Researcher: The target is a 3'-5' exoribonuclease from Tepidimonas taiwanensis. Where does this 72-residue minibinder sit?

Target: MRVFVDTEFTDFEQPRLISVGLVAEDGRTGYWELADGWRREQCSAFVVEDVLPLLDGTGMPRAHAGPAIAAWLGSAGEGSVHGVTLIADTDTDLRLLTDLVRPHWRGPGALDAQRLQWPANAMAARFEDLLKALLENEPRRHHALVDARALQRAVLQTEAEFRARR

Starting binder: RRPRRSSRKLRDHLWADLEEFSRRTGDPELSGDARELLTFLLEKYKDGELSPAEVSKIFSRSLASGEFFFDV

Predicted complex (target, then binder):
């Protein structure tokens, strides 16, 4: 089961996880905000201005979020012989999420993480165009669930378009 | 055959810093230099030569000093 990931975090120098958006290949969604492990003072100006205003204020402690996300991923991977593969276009998202979740992973199967890659430059270019179009018209851009939905849609649409050419 | 990284999120964050620098200095030549450096650093990131933390640190230091060097 592929699960498309977006996270929001404080900055790129010493990133601290703020929120997680997950969209499974079958369309299931999950969204979490962390109440601890980060502080406003650690956020870049961009995060303070463009990310924090979109938070719902429903934060939970990391000690609760890790197990909850692991359970959600386990449910989404139910019936898959290969377990769950987390897909993001940025290594930072994958590292922050796996650090939170992997200690609580109980299956089924493996919990893998892969940075999004394309077998052809034409696919990569089309994906970037689709993702840009989805995000530039999105009033809640930089909300982790909203951006994860855009990622999933852009990936599946790119794959569908190139499958149809053959 | 190493696939290039996506610079989208890193660019969005650092472009905000570039805009703030441009407003603060009001100097088109300095803003142009900063833009050229950001473009160069993002290409190094996409090729796997720099980490996101290294790009962010180099760019922040250059904006603070007003000096833009492309030897990274």
């Amino acid at each position: 089961m592929r699960v498309f990931v977006d996270t929001e975090f404080t900055d790129f120098e010493q990133p601290r996880l703020i929120s997680v958006g997950l969209v499974a290949e079958d369309g299931r969604t999950g969204y979490w905000e962390l109440a601890d492990g980060w502080r406003r003072e650690q956020c870049s100006a961009f995060v303070v201005e463009d990310v924090l205003p979109l938070l719902d204020g429903t934060g939970m402690p990391r000690a609760h979020a890790g197990p909850a996300i692991a359970a959600w991923l386990g449910s989404a991977g139910e019936g898959s012989v290969h377990g769950v593969t987390l897909i993001a276009d940025t290594d930072t998202d994958l590292r922050l999420l796996t650090d939170l979740v992997r200690p609580h992973w109980r299956g089924p199967g493996a919990l893998d993480a892969q940075r999004l890659q394309w077998p052809a430059n034409a696919m990569a270019a089309r994906f970037e165009d689709l993702l840009k179009a989805l995000l530039e018209n999105e009033p809640r851009r930089h909300h982790a669930l909203v951006d994860a939905r855009a990622l999933q849609r852009a990936v599946l649409q790119t794959e569908a378009e190139f499958r149809a050419r053959r | 055959r190493r696939p290039r990284r996506s610079s989208r999120k890193l660019r969005d964050h650092l472009w905000a810093d570039l805009e703030e620098f441009s407003r603060r200095t009001g100097d088109p030549e300095l803003s142009g230099d900063a833009r050229e450096l950001l473009t160069f650093l993002l290409e190094k990131y996409k090729d796997g030569e720099l980490s996101p933390a290294e790009v962010s640190k180099i760019f922040s230091r250059s904006l603070a000093s007003g000096e833009f060097f492309f030897d990274v």

Modeller: On a patch of acidic residues and phenylalanines, mainly through its first helix. All structures and binding effects here are computed, with none tested experimentally. Each trial modifies the parent, the best design so far.

Researcher: Is R5K+L10Y+A53E+K57A favourable for binding?

Modeller: No, it is predicted to be strongly unfavourable. The parent's L10 rests against target F12, while the other three positions only graze the target. Tyrosine may fit poorly there, but without a reliable pose the cause is unclear.

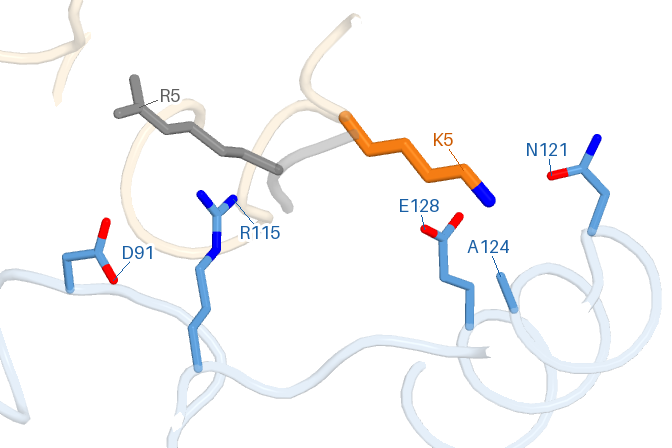
R5K near target D91 and R115, with the old side chain gray, the new orange and target residues blue. In every panel, a dashed line is a polar contact in that particular model; the text follows the consensus of the predictions, so the two can differ.

Researcher: Does H13Y+A16G bind better or worse than the parent?

Modeller: Better, by prediction, and both substitutions carry forward. In helix 1, Y13 keeps histidine's packing against target F12 and F46, adds F9 and V47, and hydrogen-bonds to E8 and the F9 backbone. Binder G16 retains little of alanine's contact with F46. Tyrosine's ring and hydroxyl plausibly explain the gain, though neither substitution is isolated.

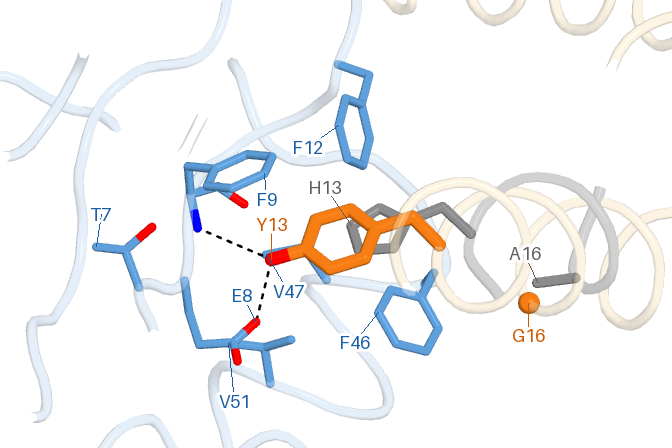
H13Y+A16G beside target E8, F9, F12, F46 and V47.

Researcher: What happens to affinity with Y13Q+S56N?

Modeller: Predicted affinity falls. Binder Q13 still touches target F12 and F46 but loses tyrosine's hydrogen bonds. New bonds from binder N56 to the target's F12 and E13 backbone apparently cannot compensate.

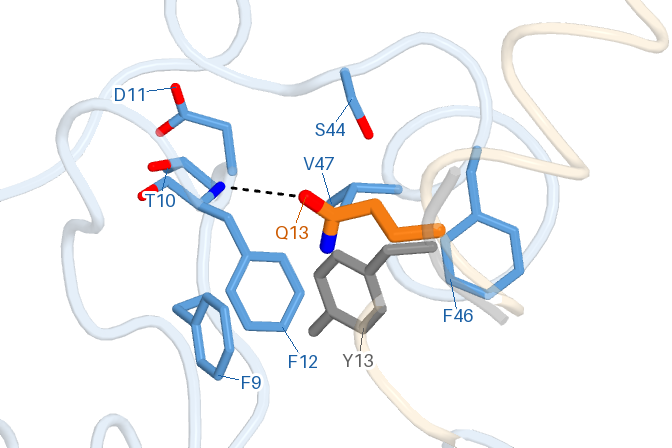
Y13Q beside target F12, S44 and F46.

Researcher: Does S6R+L10F+Y13K+P52M improve recognition?

Modeller: No, modelled recognition worsens greatly, and no dependable pose emerges. The parent's L10, Y13 and P52 all meet target F12, so disrupting that cluster is a possible cause.

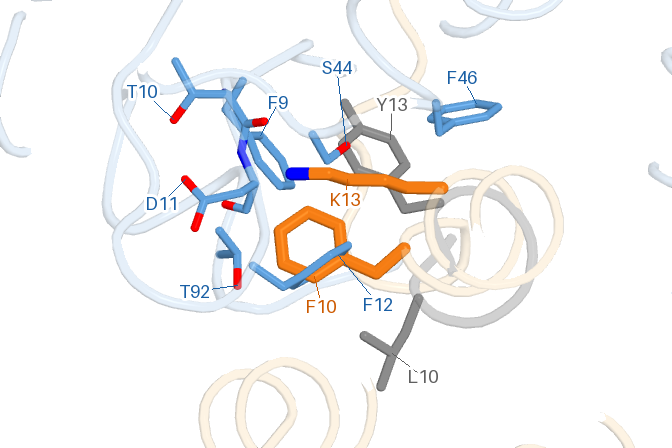
Y13K and L10F, laid onto the parent's pose, near target F9, F12 and F46.

Researcher: Tell me if E19R compromises binding.

Modeller: It doesn't; it strengthens predicted binding and is kept. This helix 1 glutamate has no lasting partner, whereas arginine forms salt bridges with target E49 and D50, matching their negative charge.

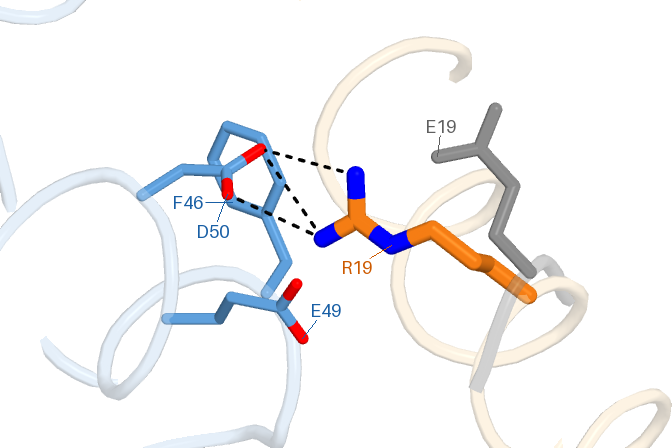
E19R beside target E49 and D50.

Researcher: Is R5Y+K9N+R23H+K57R likely to make the binder stickier?

Modeller: No, it is expected to be far less sticky. Binder K9 bridges to target D6 and D93 and hydrogen-bonds to the T7 backbone; short, neutral asparagine does neither. Binder H23 also loses arginine's bridge to target E49. Both losses probably matter.

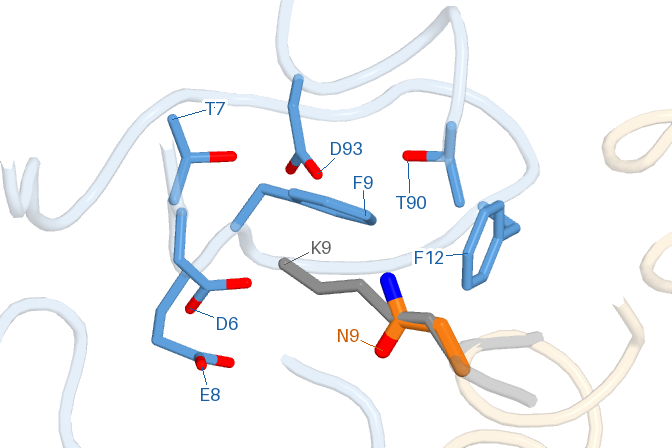
K9N among target D6, T7 and D93.

Researcher: Is D33I a favourable change?

Modeller: It is neutral in the predictions, so the parent stays. Neither side chain at this helix 2 position engages the target steadily.

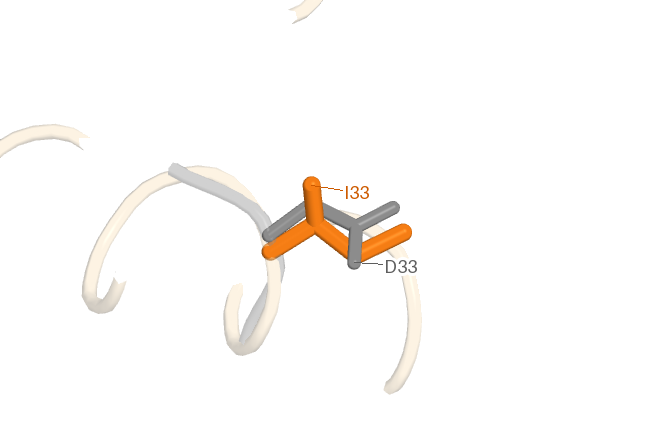
D33I, with no target residue close enough to draw.

Researcher: Would R5W+K9Y+R19N+P52I bind better or worse?

Modeller: Far worse, as modelled, with no trustworthy pose. It removes binder K9 and R19, both paired with target carboxylates, which may explain the drop.

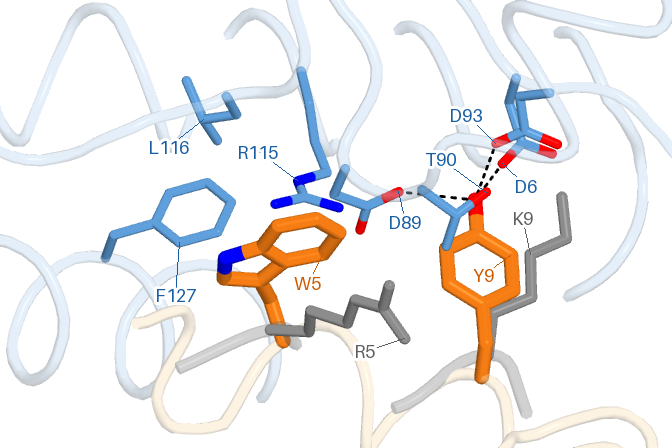
K9Y and R5W near target D6, D93 and R115.

Researcher: What does Y13I do to affinity?

Modeller: Computed affinity falls. Isoleucine contacts target D11, F12 and V47, but gives up packing with F9 and F46, along with tyrosine's hydrogen bonds. Hydrophobicity alone seems insufficient here.

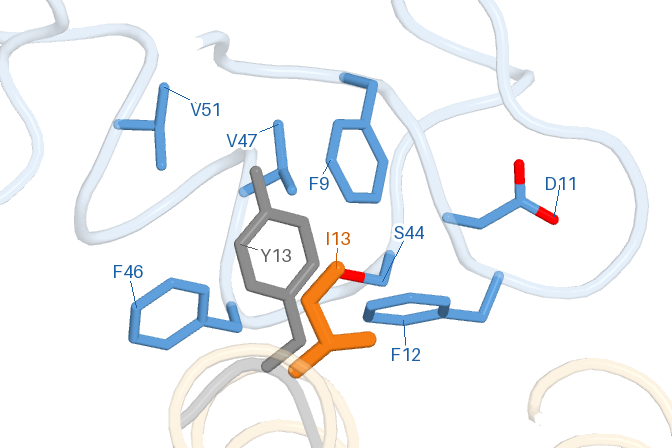
Y13I among target F9, D11, F12, F46 and V47.

Researcher: Does R2K+E49R+S56T+K57R confer improved recognition?

Modeller: No, predicted recognition is about the same, and the parent stays. In helix 3, R57 gains a salt bridge to target E13, while T56 loses serine's contact with target F12. Binder positions 2 and 49 have no steady partner before or after.

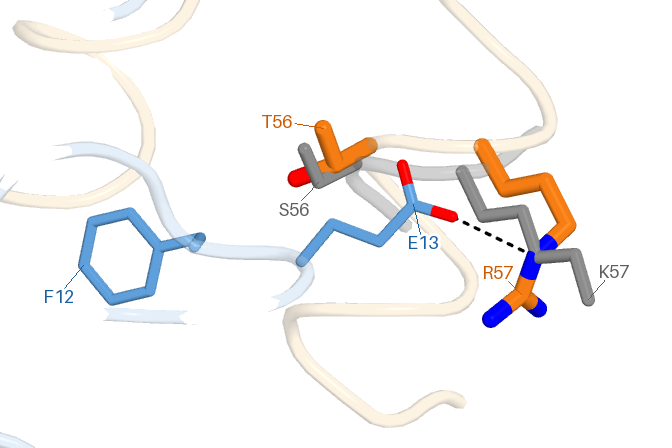
S56T and K57R beside target F12 and E13.

Researcher: Does D12A+S56T+K57S+S60R compromise binding?

Modeller: No, predicted binding strengthens, and all four carry forward. Binder R60 bridges to target D11 and E13, where serine has no stable contact. Binder A12 trades aspartate's contacts with target R141 and H142 for packing against F46. Binder T56 rests on target E13, which S57 only brushes. The new bridges and nonpolar packing could both contribute.

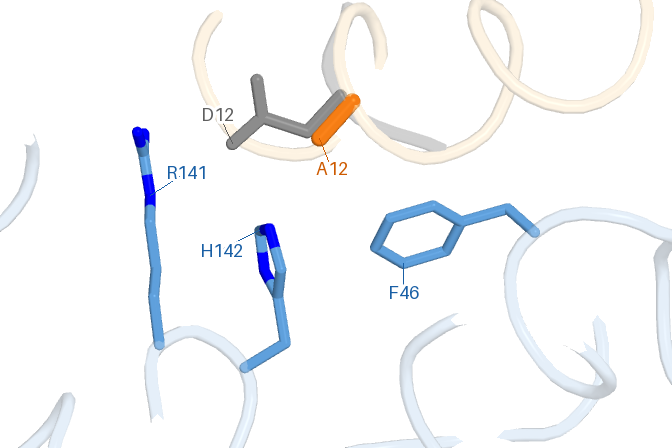
D12A near target F46, R141 and H142.

Researcher: Is G16Q+R60L likely to be stickier?

Modeller: No, less sticky by prediction. Binder Q16 gains packing and a hydrogen bond to target E49, but binder R19 and R23 lose their salt bridges, perhaps through crowding. Uncharged L60 also forfeits the bridges to target D11 and E13.

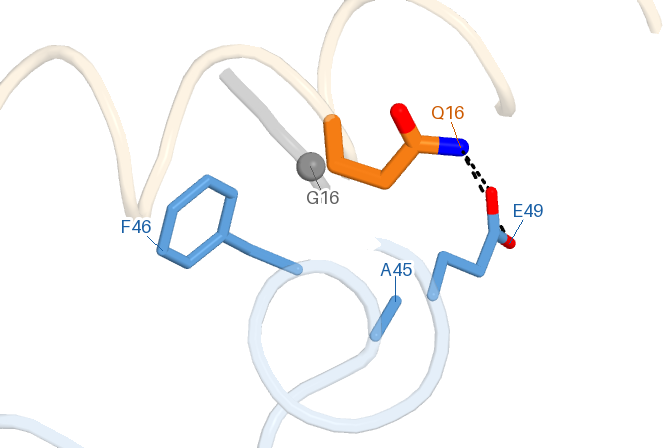
G16Q beside target A45, F46 and E49.

Researcher: Could you say whether R5K+E20Q is favourable?

Modeller: It is predicted to be neither favourable nor harmful, and is not kept. Binder K5 and Q20 turn glancing contacts with target R115 and A45, respectively, into packing, without apparent benefit.

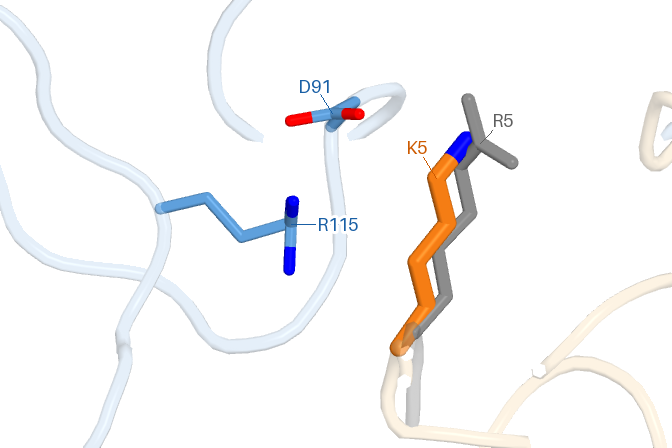
R5K near target D91 and R115.

Researcher: Is R5K+D33I better or worse than the parent?

Modeller: Neither; modelled binding is about the same, so the parent stays. Binder loop position 5 skims target D91 and R115 with either side chain, and position 33 remains unengaged.

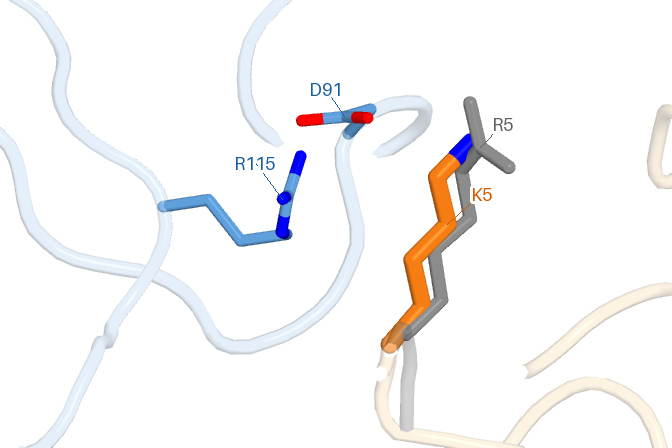
R5K alongside target D91 and R115.

Researcher: How does affinity respond to L10V+P52Y?

Modeller: Predicted affinity falls. Both binder positions still meet target F12, Y52 adds target T90, and binder R8 gains salt bridges. The contacts don't explain this loss.

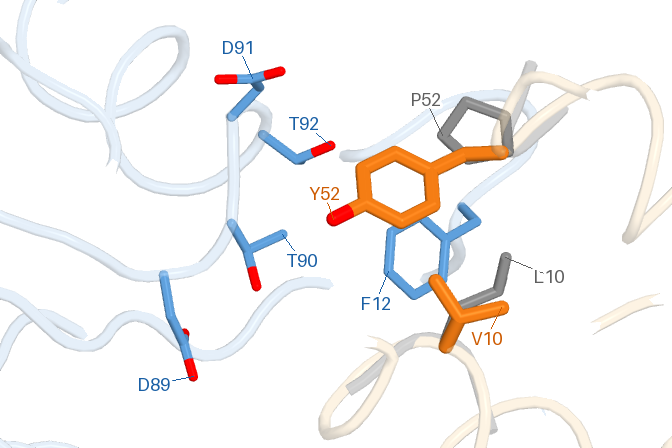
P52Y and L10V near target F12 and T90.

Researcher: Does L10F+R19L improve recognition?

Modeller: No, computed recognition worsens sharply. Binder L19 cannot keep arginine's bridges to target E49 and D50. Binder F10 still lies against target F12, but the links from binder R8 to target D89 and binder Y13 to target E8 disappear, suggesting a wider disturbance.

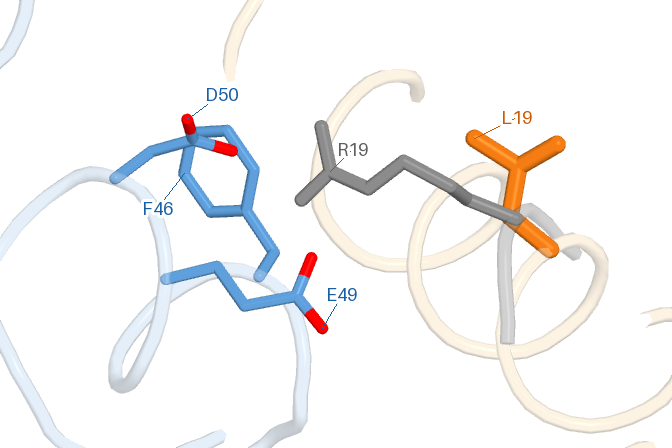
R19L beside target E49 and D50.

Researcher: Tell me if R8K+L10F+R23L+A53L compromises binding.

Modeller: Yes, predicted binding is badly compromised. Binder K8 loses arginine's bridge to target D89 and sits near the like-charged target R141, while binder L23 loses the bridge to target E49. Binder F10 and L53 both touch target F12, apparently too little to compensate, and binder Y13 again loses its bond to target E8.

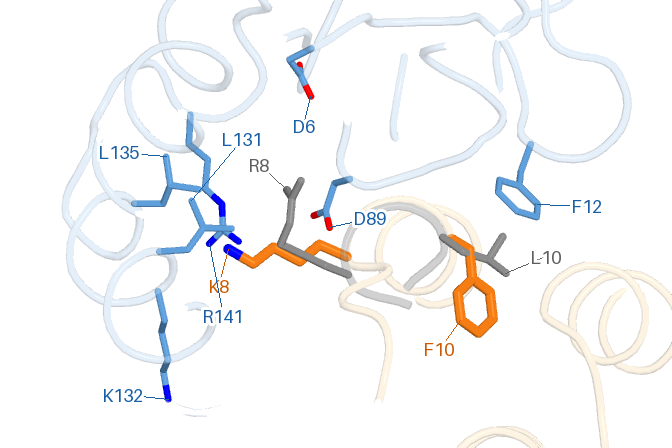
R8K and L10F near target F12, D89 and R141.

Researcher: Which design is best overall?

Modeller: The one carrying D12A+H13Y+A16G+E19R+S56T+K57S+S60R, predicted to bind far better than the start, with a confidently modelled interface.

Final binder: RRPRRSSRKLRAYLWGDLREFSRRTGDPELSGDARELLTFLLEKYKDGELSPAEVTSIFRRSLASGEFFFDV

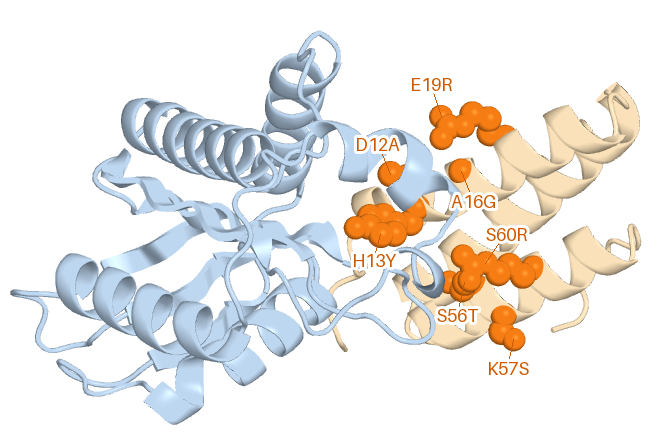
The final complex, with the target pale blue, the binder pale orange and side chains that differ from the start as orange spheres.

Researcher: What does this target want from a binder?

Modeller: The predictions favour long, positive side chains facing its carboxylates: binder R8 at target D89, K9 at D6 and D93, R19 at E49 and D50, R23 at E49, and R60 at D11 and E13. They also favour tyrosine at binder position 13, packing among the target's phenylalanines while making hydrogen bonds. Single substitutions support R19 and Y13; the rest is inferred from combinations and contacts.

Around these, the favoured design places L10 and P52 against target F12, and small A12 and G16 near target F46. The predictions argue against removing the salt bridges or replacing Y13. Every variant replacing L10 also fares worse, though always alongside other substitutions. Extra packing or hydrogen bonds seem a poor trade when they cost these charge pairs.